# Substitutions in a minibinder against a proteasome alpha subunit

The starting design is a 69-residue minibinder built largely from strands, and the prediction cannot place it on its target with any confidence. The target is an alpha-type proteasome subunit from Rhabditida. Every statement about binding here comes from a prediction, and the structures too are computed rather than measured.

Target sequence: MERYDRAITIFSPDGHLFQVEYAQEAVKKGSTAVGVRGKNCVVIGVEKKSIPTLQDDRTIRKIHSIDEHVMLAFAGLSADARVLVDRARIECQSYKLTLEDPVTVGYIARYIANTKQRFTQSPGRRPFGISMLIGGFDFDGTPRLFKTEPSGAYYEYSANSTGRGEKPVREYLEEHYNDETTADEASVLKLVVKALSQVVQSGAQNIEIAGHTVDYRILPTEEVEELIKIVDAERIEAEGEEAAKKAAGSK

Starting design: MQRFLVTDPESGKSYIVEMNVDLDLIPGPNLLVPDPEQDRFLYVEEDPDGDVVYFVVIDDEQYPALPLP

Predicted complex (target, then binder):
Amino acid sequence: MERYDRAITIFSPDGHLFQVEYAQEAVKKGSTAVGVRGKNCVVIGVEKKSIPTLQDDRTIRKIHSIDEHVMLAFAGLSADARVLVDRARIECQSYKLTLEDPVTVGYIARYIANTKQRFTQSPGRRPFGISMLIGGFDFDGTPRLFKTEPSGAYYEYSANSTGRGEKPVREYLEEHYNDETTADEASVLKLVVKALSQVVQSGAQNIEIAGHTVDYRILPTEEVEELIKIVDAERIEAEGEEAAKKAAGSK
Amino acid sequence: MQRFLVTDPESGKSYIVEMNVDLDLIPGPNLLVPDPEQDRFLYVEEDPDGDVVYFVVIDDEQYPALPLP
């Protein structure tokens, strides 16, 4: 009998859960990522693990450019992400050569999701152990943000998160995402830092941020440090105002 | 408890890594196997010669691994 029969997610008593569940577990243990779509920008932030690992100098690069107008971050297995990033880059080039326009963000998000679905459903393959946040601009100037899951599900969002800090970060975004906090890139950058700070220790060495208004760029460490200082100062001021209101209103 | 000799290809450093997995219960290649006690995964593959090869996944990165007795 075939020694590989139990490797296929379809052959377990609840076939789609065996390897799909392990892929989702890899995502839930991965470094946190957050994406926020503002009025005229998209910002992605990720947790950097500066704690020593077998790769003794570093952070794993978690933010990638798929095309000039599309950036991507992920949570989960980096080797799996590299496979999908490479495929997505090739698809973006092929699309541009054939249709003479760059992909929309939704198109490339669907392409990635469909590839994940095929690997989940194919005998002899396993699901990709990654969740991805895909952000950028369509040619008409519309900012877009999508999330893809290991299963191949994908949806568009105004803001979302993934990784080990997904839930606290998402809850912070649900409470604090509004027209004021997303009015411009500076506001969205602060929102991303505040959201990540729910689960990531403060420090520019612990996060990486990429923004997109005209061109994709990863923020230098100095800019990240300044953002953290601004966010900390605003938190301290807000705590002081709350304490003053409590003292003035005490009965 | 299964022991592996794990090598980081970039640094050349090797480590002994322990995982709560049972290799006898892994039915074949192309599987992701979580360690129930640690934030680690075992990835099982088949090389072109048909031999089973292992990778230990730590902090989202795969490292070649050789099982130890």
């Amino acid at each position: 009998m075939e020694r590989y029969d139990r490797a296929i997610t379809i052959f377990s008593p609840d076939g789609h859960l065996f390897q799909v569940e392990y892929a989702q577990e890899a995502v839930k243990k991965g470094s946190t990522a957050v994406g926020v779509r503002g009025k005229n920008c998209v910002v992605i932030g990720v947790e950097k693990k500066s704690i020593p690992t077998l790769q003794d100098d570093r952070t794993i690069r978690k933010i990638h450019s798929i095309d000039e107008h599309v950036m991507l971050a992920f949570a989960g297995l980096s080797a799996d992400a590299r496979v999908l990033v490479d495929r997505a880059r090739i698809e973006c080039q092929s699309y541009k050569l054939t249709l003479e326009d760059p992909v929309t963000v939704g198109y490339i998000a669907r392409y990635i999701a469909n590839t994940k679905q095929r690997f989940t459903q194919s005998p002899g393959r396993r699901p990709f152990g990654i969740s991805m946040l895909i952000g950028g601009f369509d040619f008409d100037g519309t900012p877009r943000l999508f999330k893809t899951e290991p299963s191949g599900a994908y949806y568009e969002y105004s803001a979302n998160s993934t990784g080990r800090g997904e839930k606290p970060v998402r809850e912070y975004l649900e409470e604090h995402y509004n027209d004021e906090t997303t009015a411009d890139e500076a506001s969205v950058l602060k929102l991303v830092v505040k959201a990540l700070s729910q689960v990531v220790q403060s420090g520019a060495q612990n996060i990486e941020i990429a923004g997109h208004t005209v061109d994709y760029r990863i923020l230098p460490t100095e800019e990240v440090e300044e953002l953290i200082k601004i966010v900390d100062a605003e938190r301290i001021e807000a705590e002081g105002e709350e304490a003053a209101k409590k003292a003035a209103g005490s009965k | 408890m299964q022991r592996f000799l794990v090598t980081d290809p970039e640094s050349g450093k090797s480590y002994i890594v322990e995982m709560n997995v049972d290799l006898d219960l892994i039915p074949g290649p192309n599987l992701l196997v979580p360690d129930p006690e640690q934030d680690r995964f075992l990835y099982v593959e088949e090389d072109p010669d048909g031999d089973v090869v292992y990778f230990v996944v730590i902090d989202d990165e795969q490292y070649p691994a050789l099982p130890l007795p």

Each trial makes one substitution in the running best, initially the starting design, and is compared with it.

1. The substitution is L to F at position 32, in binder strand 3, where the leucine has no reliably known partners. Predicted call: worse. The variant also lacks a dependable placement, so contacts cannot explain why the aromatic ring fares less well.

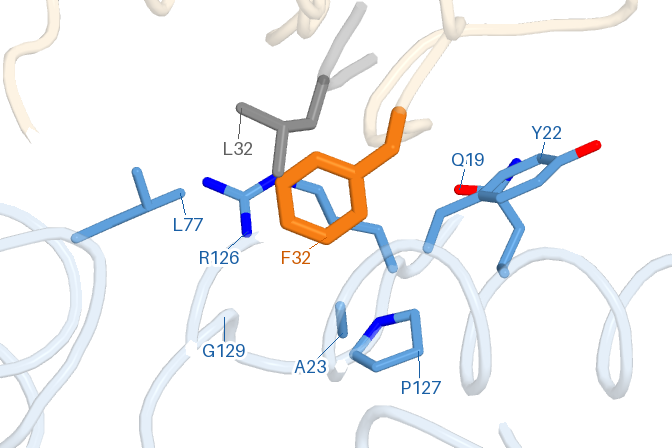
L to F at position 32, with the old side chain gray, the new one orange and target residues blue, including Q19, Y22, A23 and L77. Dashes in these pictures mark polar contacts in a single prediction; the discussion ignores those that don't recur across predictions.

2. Y to E at position 63 replaces an aromatic residue in strand 6, its contacts uncertain, with an acid. The predicted effect on binding, judged against the running best, is a reduction. The pose stays unresolved, and the lost ring cannot be separated from the added charge as a cause.

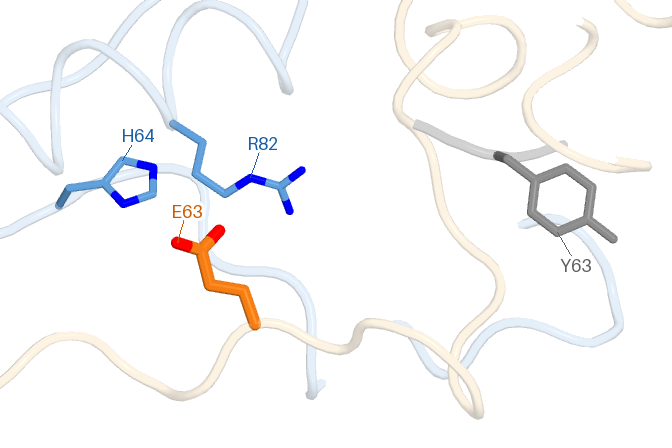
Y to E at position 63 near target H64 and R82, with the old binder laid onto the new pose.

3. P to Q at position 34 exchanges a strand 3 proline, with no established contacts, for a flexible polar residue. Introduced into the binder, it gives a predicted affinity that is compromised. Glutamine generally suits a strand better than proline, but no clear interface emerges.

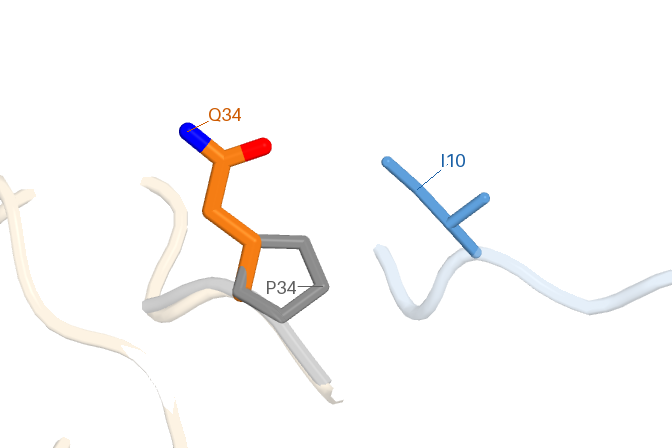
P to Q at position 34 near target I10, with the old binder laid onto the new pose.

4. L to V at position 32 puts a shorter, beta-branched side chain in place of the leucine, whose partners are undetermined. Computed call: worse. The placement remains too uncertain to supply a reason.

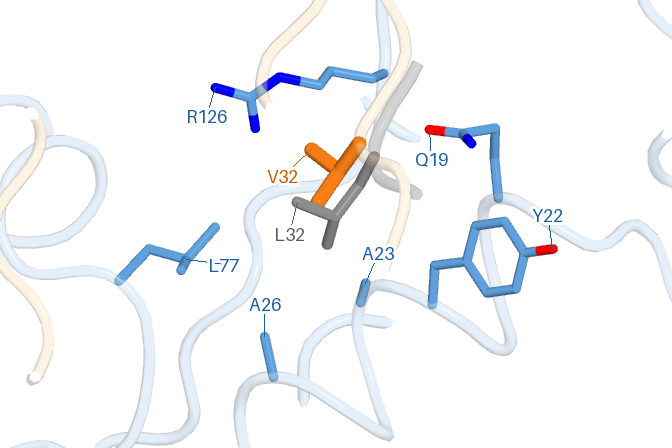
L to V at position 32, with target Q19, Y22, A23, A26 and L77.

5. L to D at position 32 trades the same leucine for a small charged residue. Against the running best, the modelled effect on binding is a reduction. Again there is no trustworthy pose, although the three replacements together suggest a preference for leucine's shape and nonpolar character.

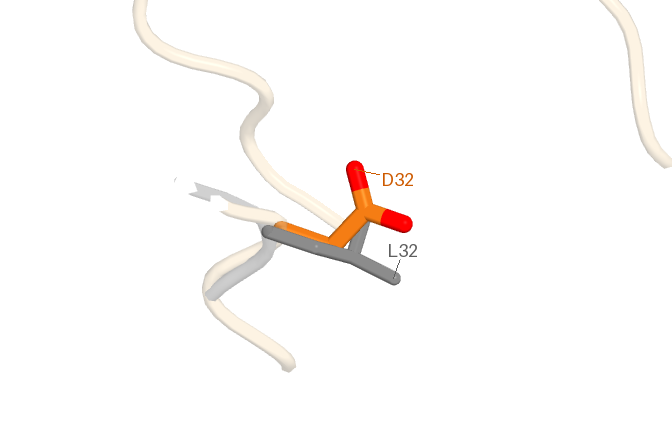
L to D at position 32, with the old binder laid onto the new pose and no target residue near enough to draw.

6. Y to N at position 63 swaps the tyrosine, still without assignable contacts, for a short amide. The resulting affinity is predicted to be compromised. Hydrogen-bonding ability alone seems not to replace tyrosine, but there is no firm pose to check this against.

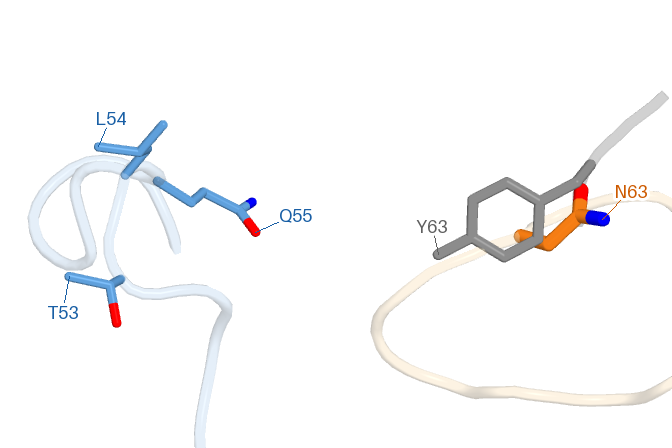
Y to N at position 63, with target T53, L54 and Q55.

7. E to H at position 61 removes a negative charge from strand 6, where the glutamate has no definite partner. Predicted call: worse. The variant's position is equally doubtful, leaving the result unexplained.

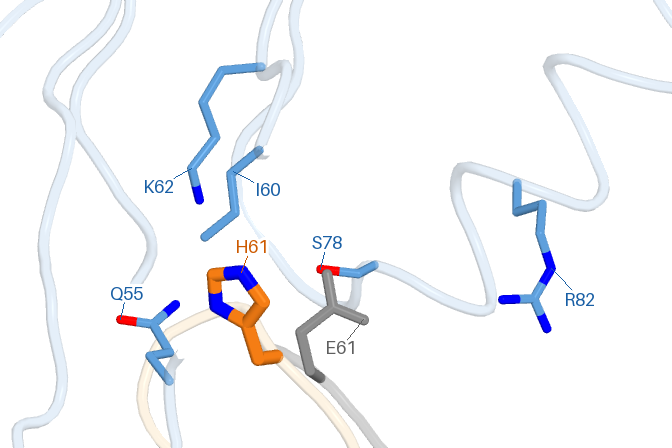
E to H at position 61, with target Q55, K62, S78 and R82.

8. D to T at position 59 replaces a loop aspartate of unknown contacts with a neutral residue. The computed effect on binding is a reduction. No reliable interface shows why, and the starting design remains the running best.

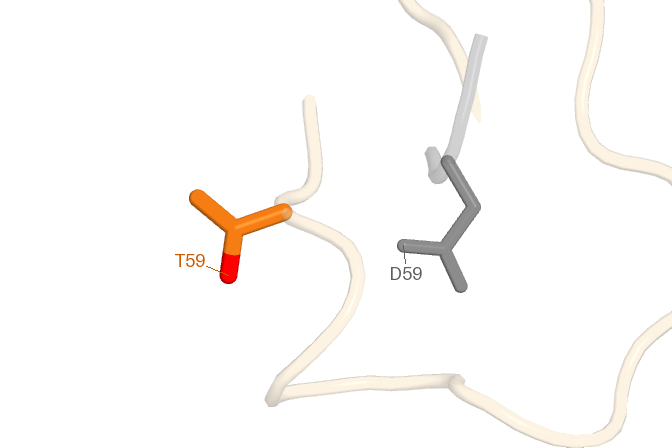
D to T at position 59, with the old binder laid onto the new pose and no target residue within drawing range.

9. P to Y at position 34 puts an aromatic residue in place of the strand 3 proline, which has no defined partners. Introduced into the binder, it gives a predicted affinity that is improved, and the variant becomes the running best. The binder now has a credible pose, with Y34 lying against Y22, E25 and K29 along a target helix. Removing proline may help the strand, but since glutamine brings no benefit, the ring's packing probably matters too.

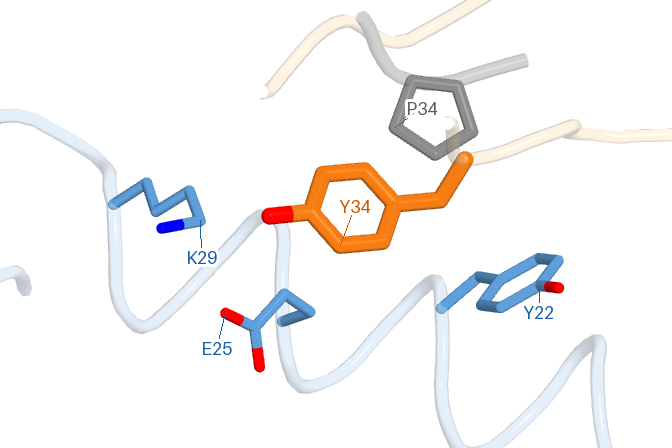
P to Y at position 34, with target Y22, E25 and K29.

10. Y to I at position 15 replaces a strand 2 tyrosine that makes no consistent contact with the target. Modelled call: better, and the substitution is carried forward. I15 rests against target L54. Elsewhere, binder D8 and K13 gain salt bridges to target R58 and D56 respectively, and binder S11 gains a hydrogen bond to the L54 backbone. The smaller hydrophobic side chain probably lets this part of the binder settle against the target loop.

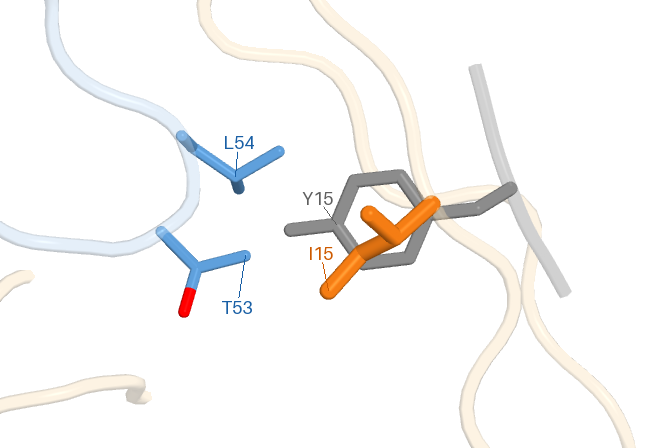
Y to I at position 15, with target T53 and L54.

11. S to W at position 11 replaces the loop serine that hydrogen-bonds to the backbone of target L54. The expected affinity is compromised. W11 leans on target D56, and the hydrogen bond is gone. A bulky ring beside an acidic residue is apparently a poor exchange for a small, well-placed hydroxyl.

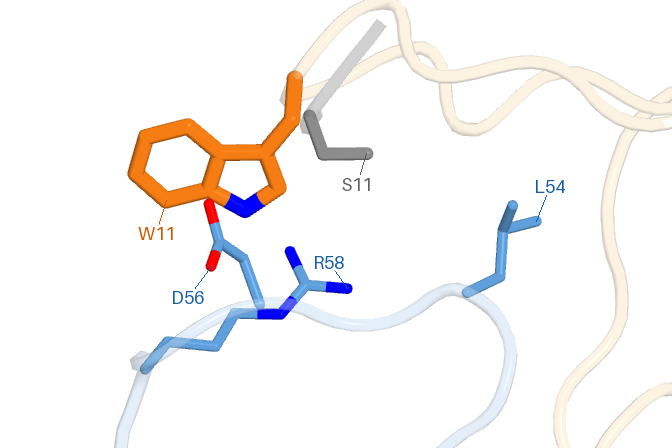
S to W at position 11, with target L54, D56 and R58.

12. L to S at position 31 shortens a strand 3 residue that packs against target Q19. Predicted call: worse. The serine only grazes target I8, Q19 and R126. Binder F41 gains contact with target K29, and binder D60 gains a salt bridge to target K62, but these seem not to repay the loss of leucine's packing.

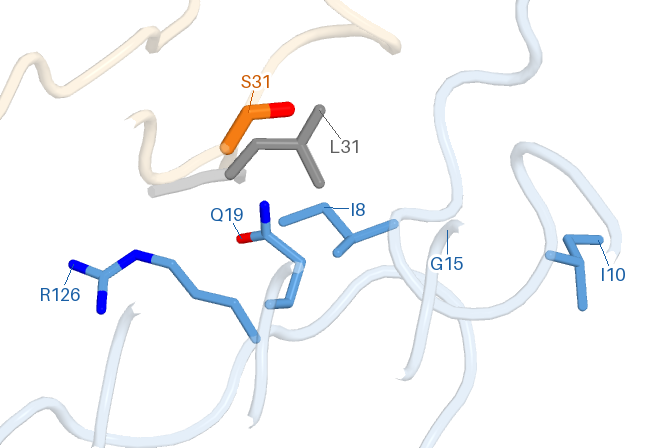
L to S at position 31, with target I8, Q19 and R126.

13. Y to Q at position 63 replaces a tyrosine that, in the running best, lies against target L54 and Q55 and hydrogen-bonds to Q55. The predicted effect on binding is a large reduction. The binder can no longer be placed confidently. Glutamine can form hydrogen bonds but has no broad ring to lay on this loop, a likely shortcoming of glutamate and asparagine as well.

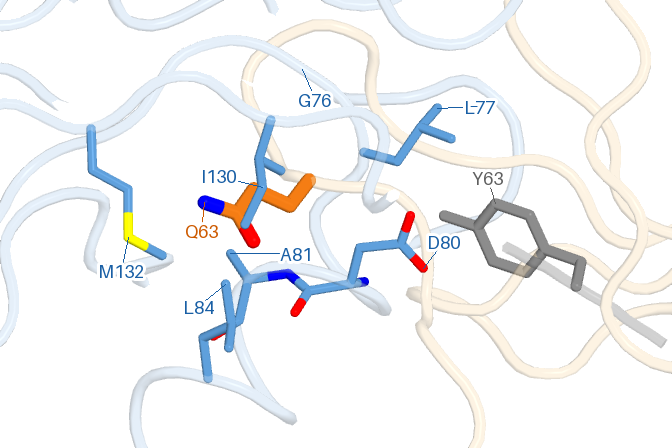
Y to Q at position 63, with the variant laid onto the earlier design's pose, near target G76, L77, D80 and L84.

14. Y to M at position 34 removes the ring that touches target Y22, E25 and K29. Introduced into the binder, it gives a computed affinity that is compromised. M34 keeps the contacts with Y22 and E25 but loses K29. A narrow, flexible chain probably covers this helix face less well than tyrosine does.

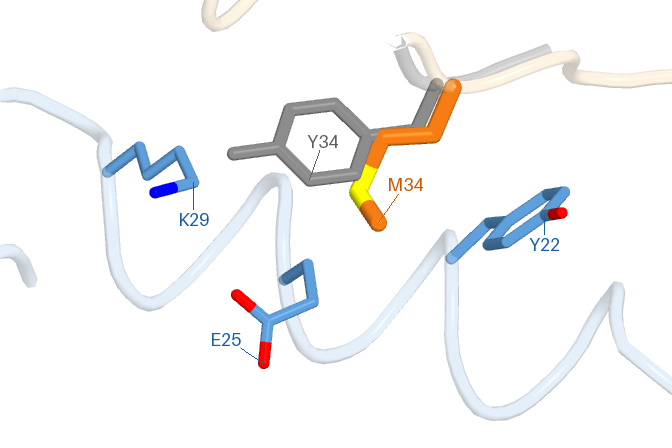
Y to M at position 34, with target Y22, E25 and K29.

15. Q to M at position 62 makes a strand 6 residue that sits against target A79 more hydrophobic. Modelled call: worse. M62 still touches A79, but binder D8 and E10 lose their salt bridges to target R58, and binder Y43 loses contact with target L77. The cost may therefore come from a shift in how the whole binder sits.

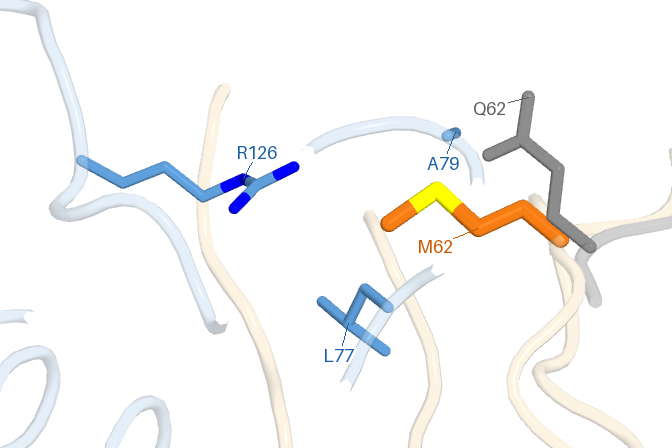
Q to M at position 62, with target L77, A79 and R126.

16. Y to V at position 43 shrinks a strand 4 residue that contacts target L77, A79, D80 and R126 and hydrogen-bonds to D80. The predicted effect on binding, judged against the running best, is a large improvement, and the substitution is kept. V43 merely brushes R126, so its contacts do not explain the gain. Tyrosine may crowd the interface, or valine may better support the strand.

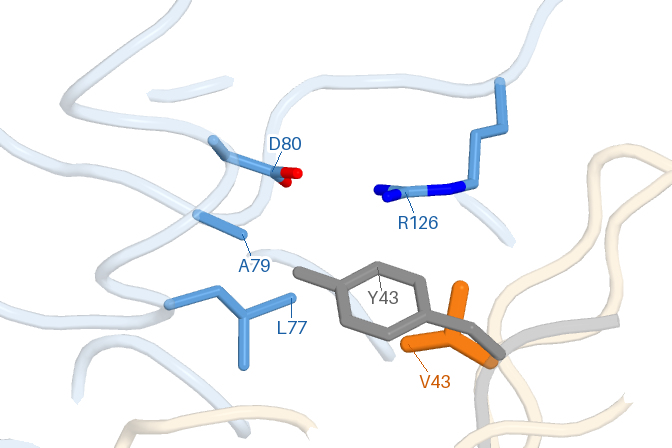
Y to V at position 43, with target L77, A79, D80 and R126.

17. D to Y at position 60 puts a large ring in a binder loop. The aspartate forms a salt bridge with target K62, hydrogen-bonds to the side chain and backbone of target S31, packs against target G76 and makes backbone hydrogen bonds with target S78. With the substitution, predicted affinity is severely compromised. No dependable pose remains, probably because tyrosine lacks the charge and is too large for this polar site.

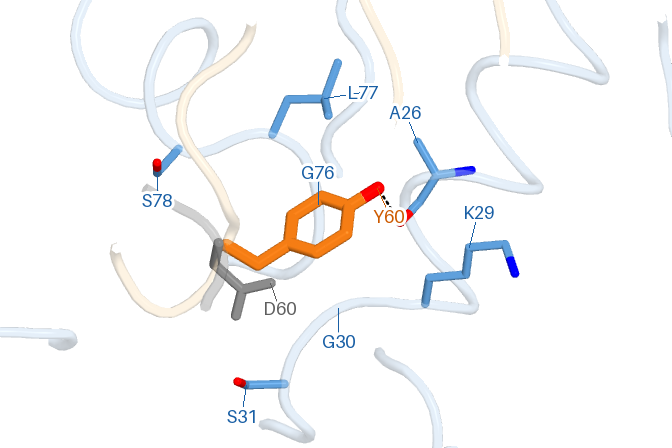
D to Y at position 60, with target K29, S31, G76 and S78.

18. D to T at position 60 puts a small neutral residue in place of the same aspartate, held among target S31, K62, G76 and S78. Predicted call: far worse. The placement again becomes uncertain. Since threonine is close to aspartate in size, bulk alone cannot account for both results, and the carboxylate itself is likely what the site needs.

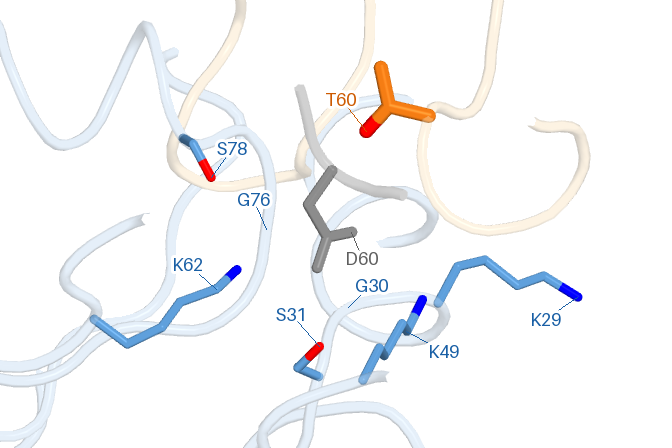
D to T at position 60, with the variant laid onto the earlier design's pose, near target S31, K49, K62 and S78.

The best design overall is that of trial 16, which is predicted to bind far better than the start. It carries Y to I at position 15, P to Y at position 34 and Y to V at position 43, and its modelled interface is confident.

Final design: MQRFLVTDPESGKSIIVEMNVDLDLIPGPNLLVYDPEQDRFLVVEEDPDGDVVYFVVIDDEQYPALPLP

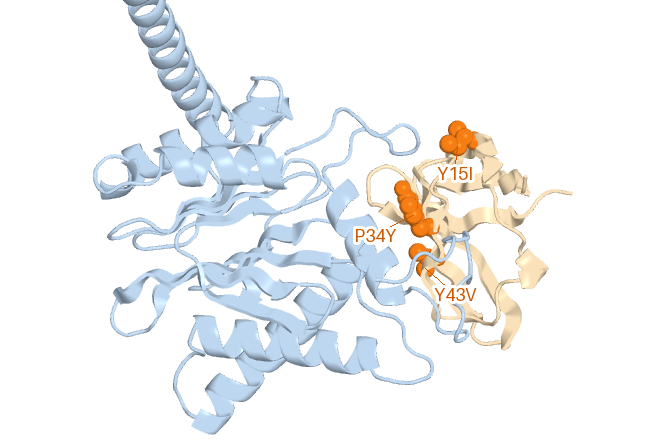
The whole final complex, with the target pale blue, the binder pale orange and the side chains that differ from the start as orange spheres.

The predictions favor a binder that engages three parts of this target. At the polar site formed by target S31, K62 and S78, they favor aspartate at binder position 60. Acids on either side suit the nearby positive charges, with binder D59 pairing with target K49 and binder E61 with target R82.

At the target loop around L54, they favor tyrosine at binder position 63, a compact hydrophobic residue such as isoleucine at 15 and a small hydrogen-bonding residue at 11. Complementary charges surround these: binder D8 and E10 face target R58, and binder K13 faces target D56.

Along the target helix from Q19 to K29, they favor leucines at binder positions 31 and 32 and tyrosine at 34. In the final model, binder L32 packs against target Y22, A23 and L77, and binder Y34 covers target Y22 and E25, while binder D39 and F41 meet target K29.

Opposite target A79 and R126, glutamine is preferred to methionine at binder position 62, and valine to tyrosine at 43, even though tyrosine touches more of the target. The predictions argue against bulk at 11, against trading the helix-facing residues for polar ones and, most strongly, against losing the carboxylate at 60 or the ring at 63.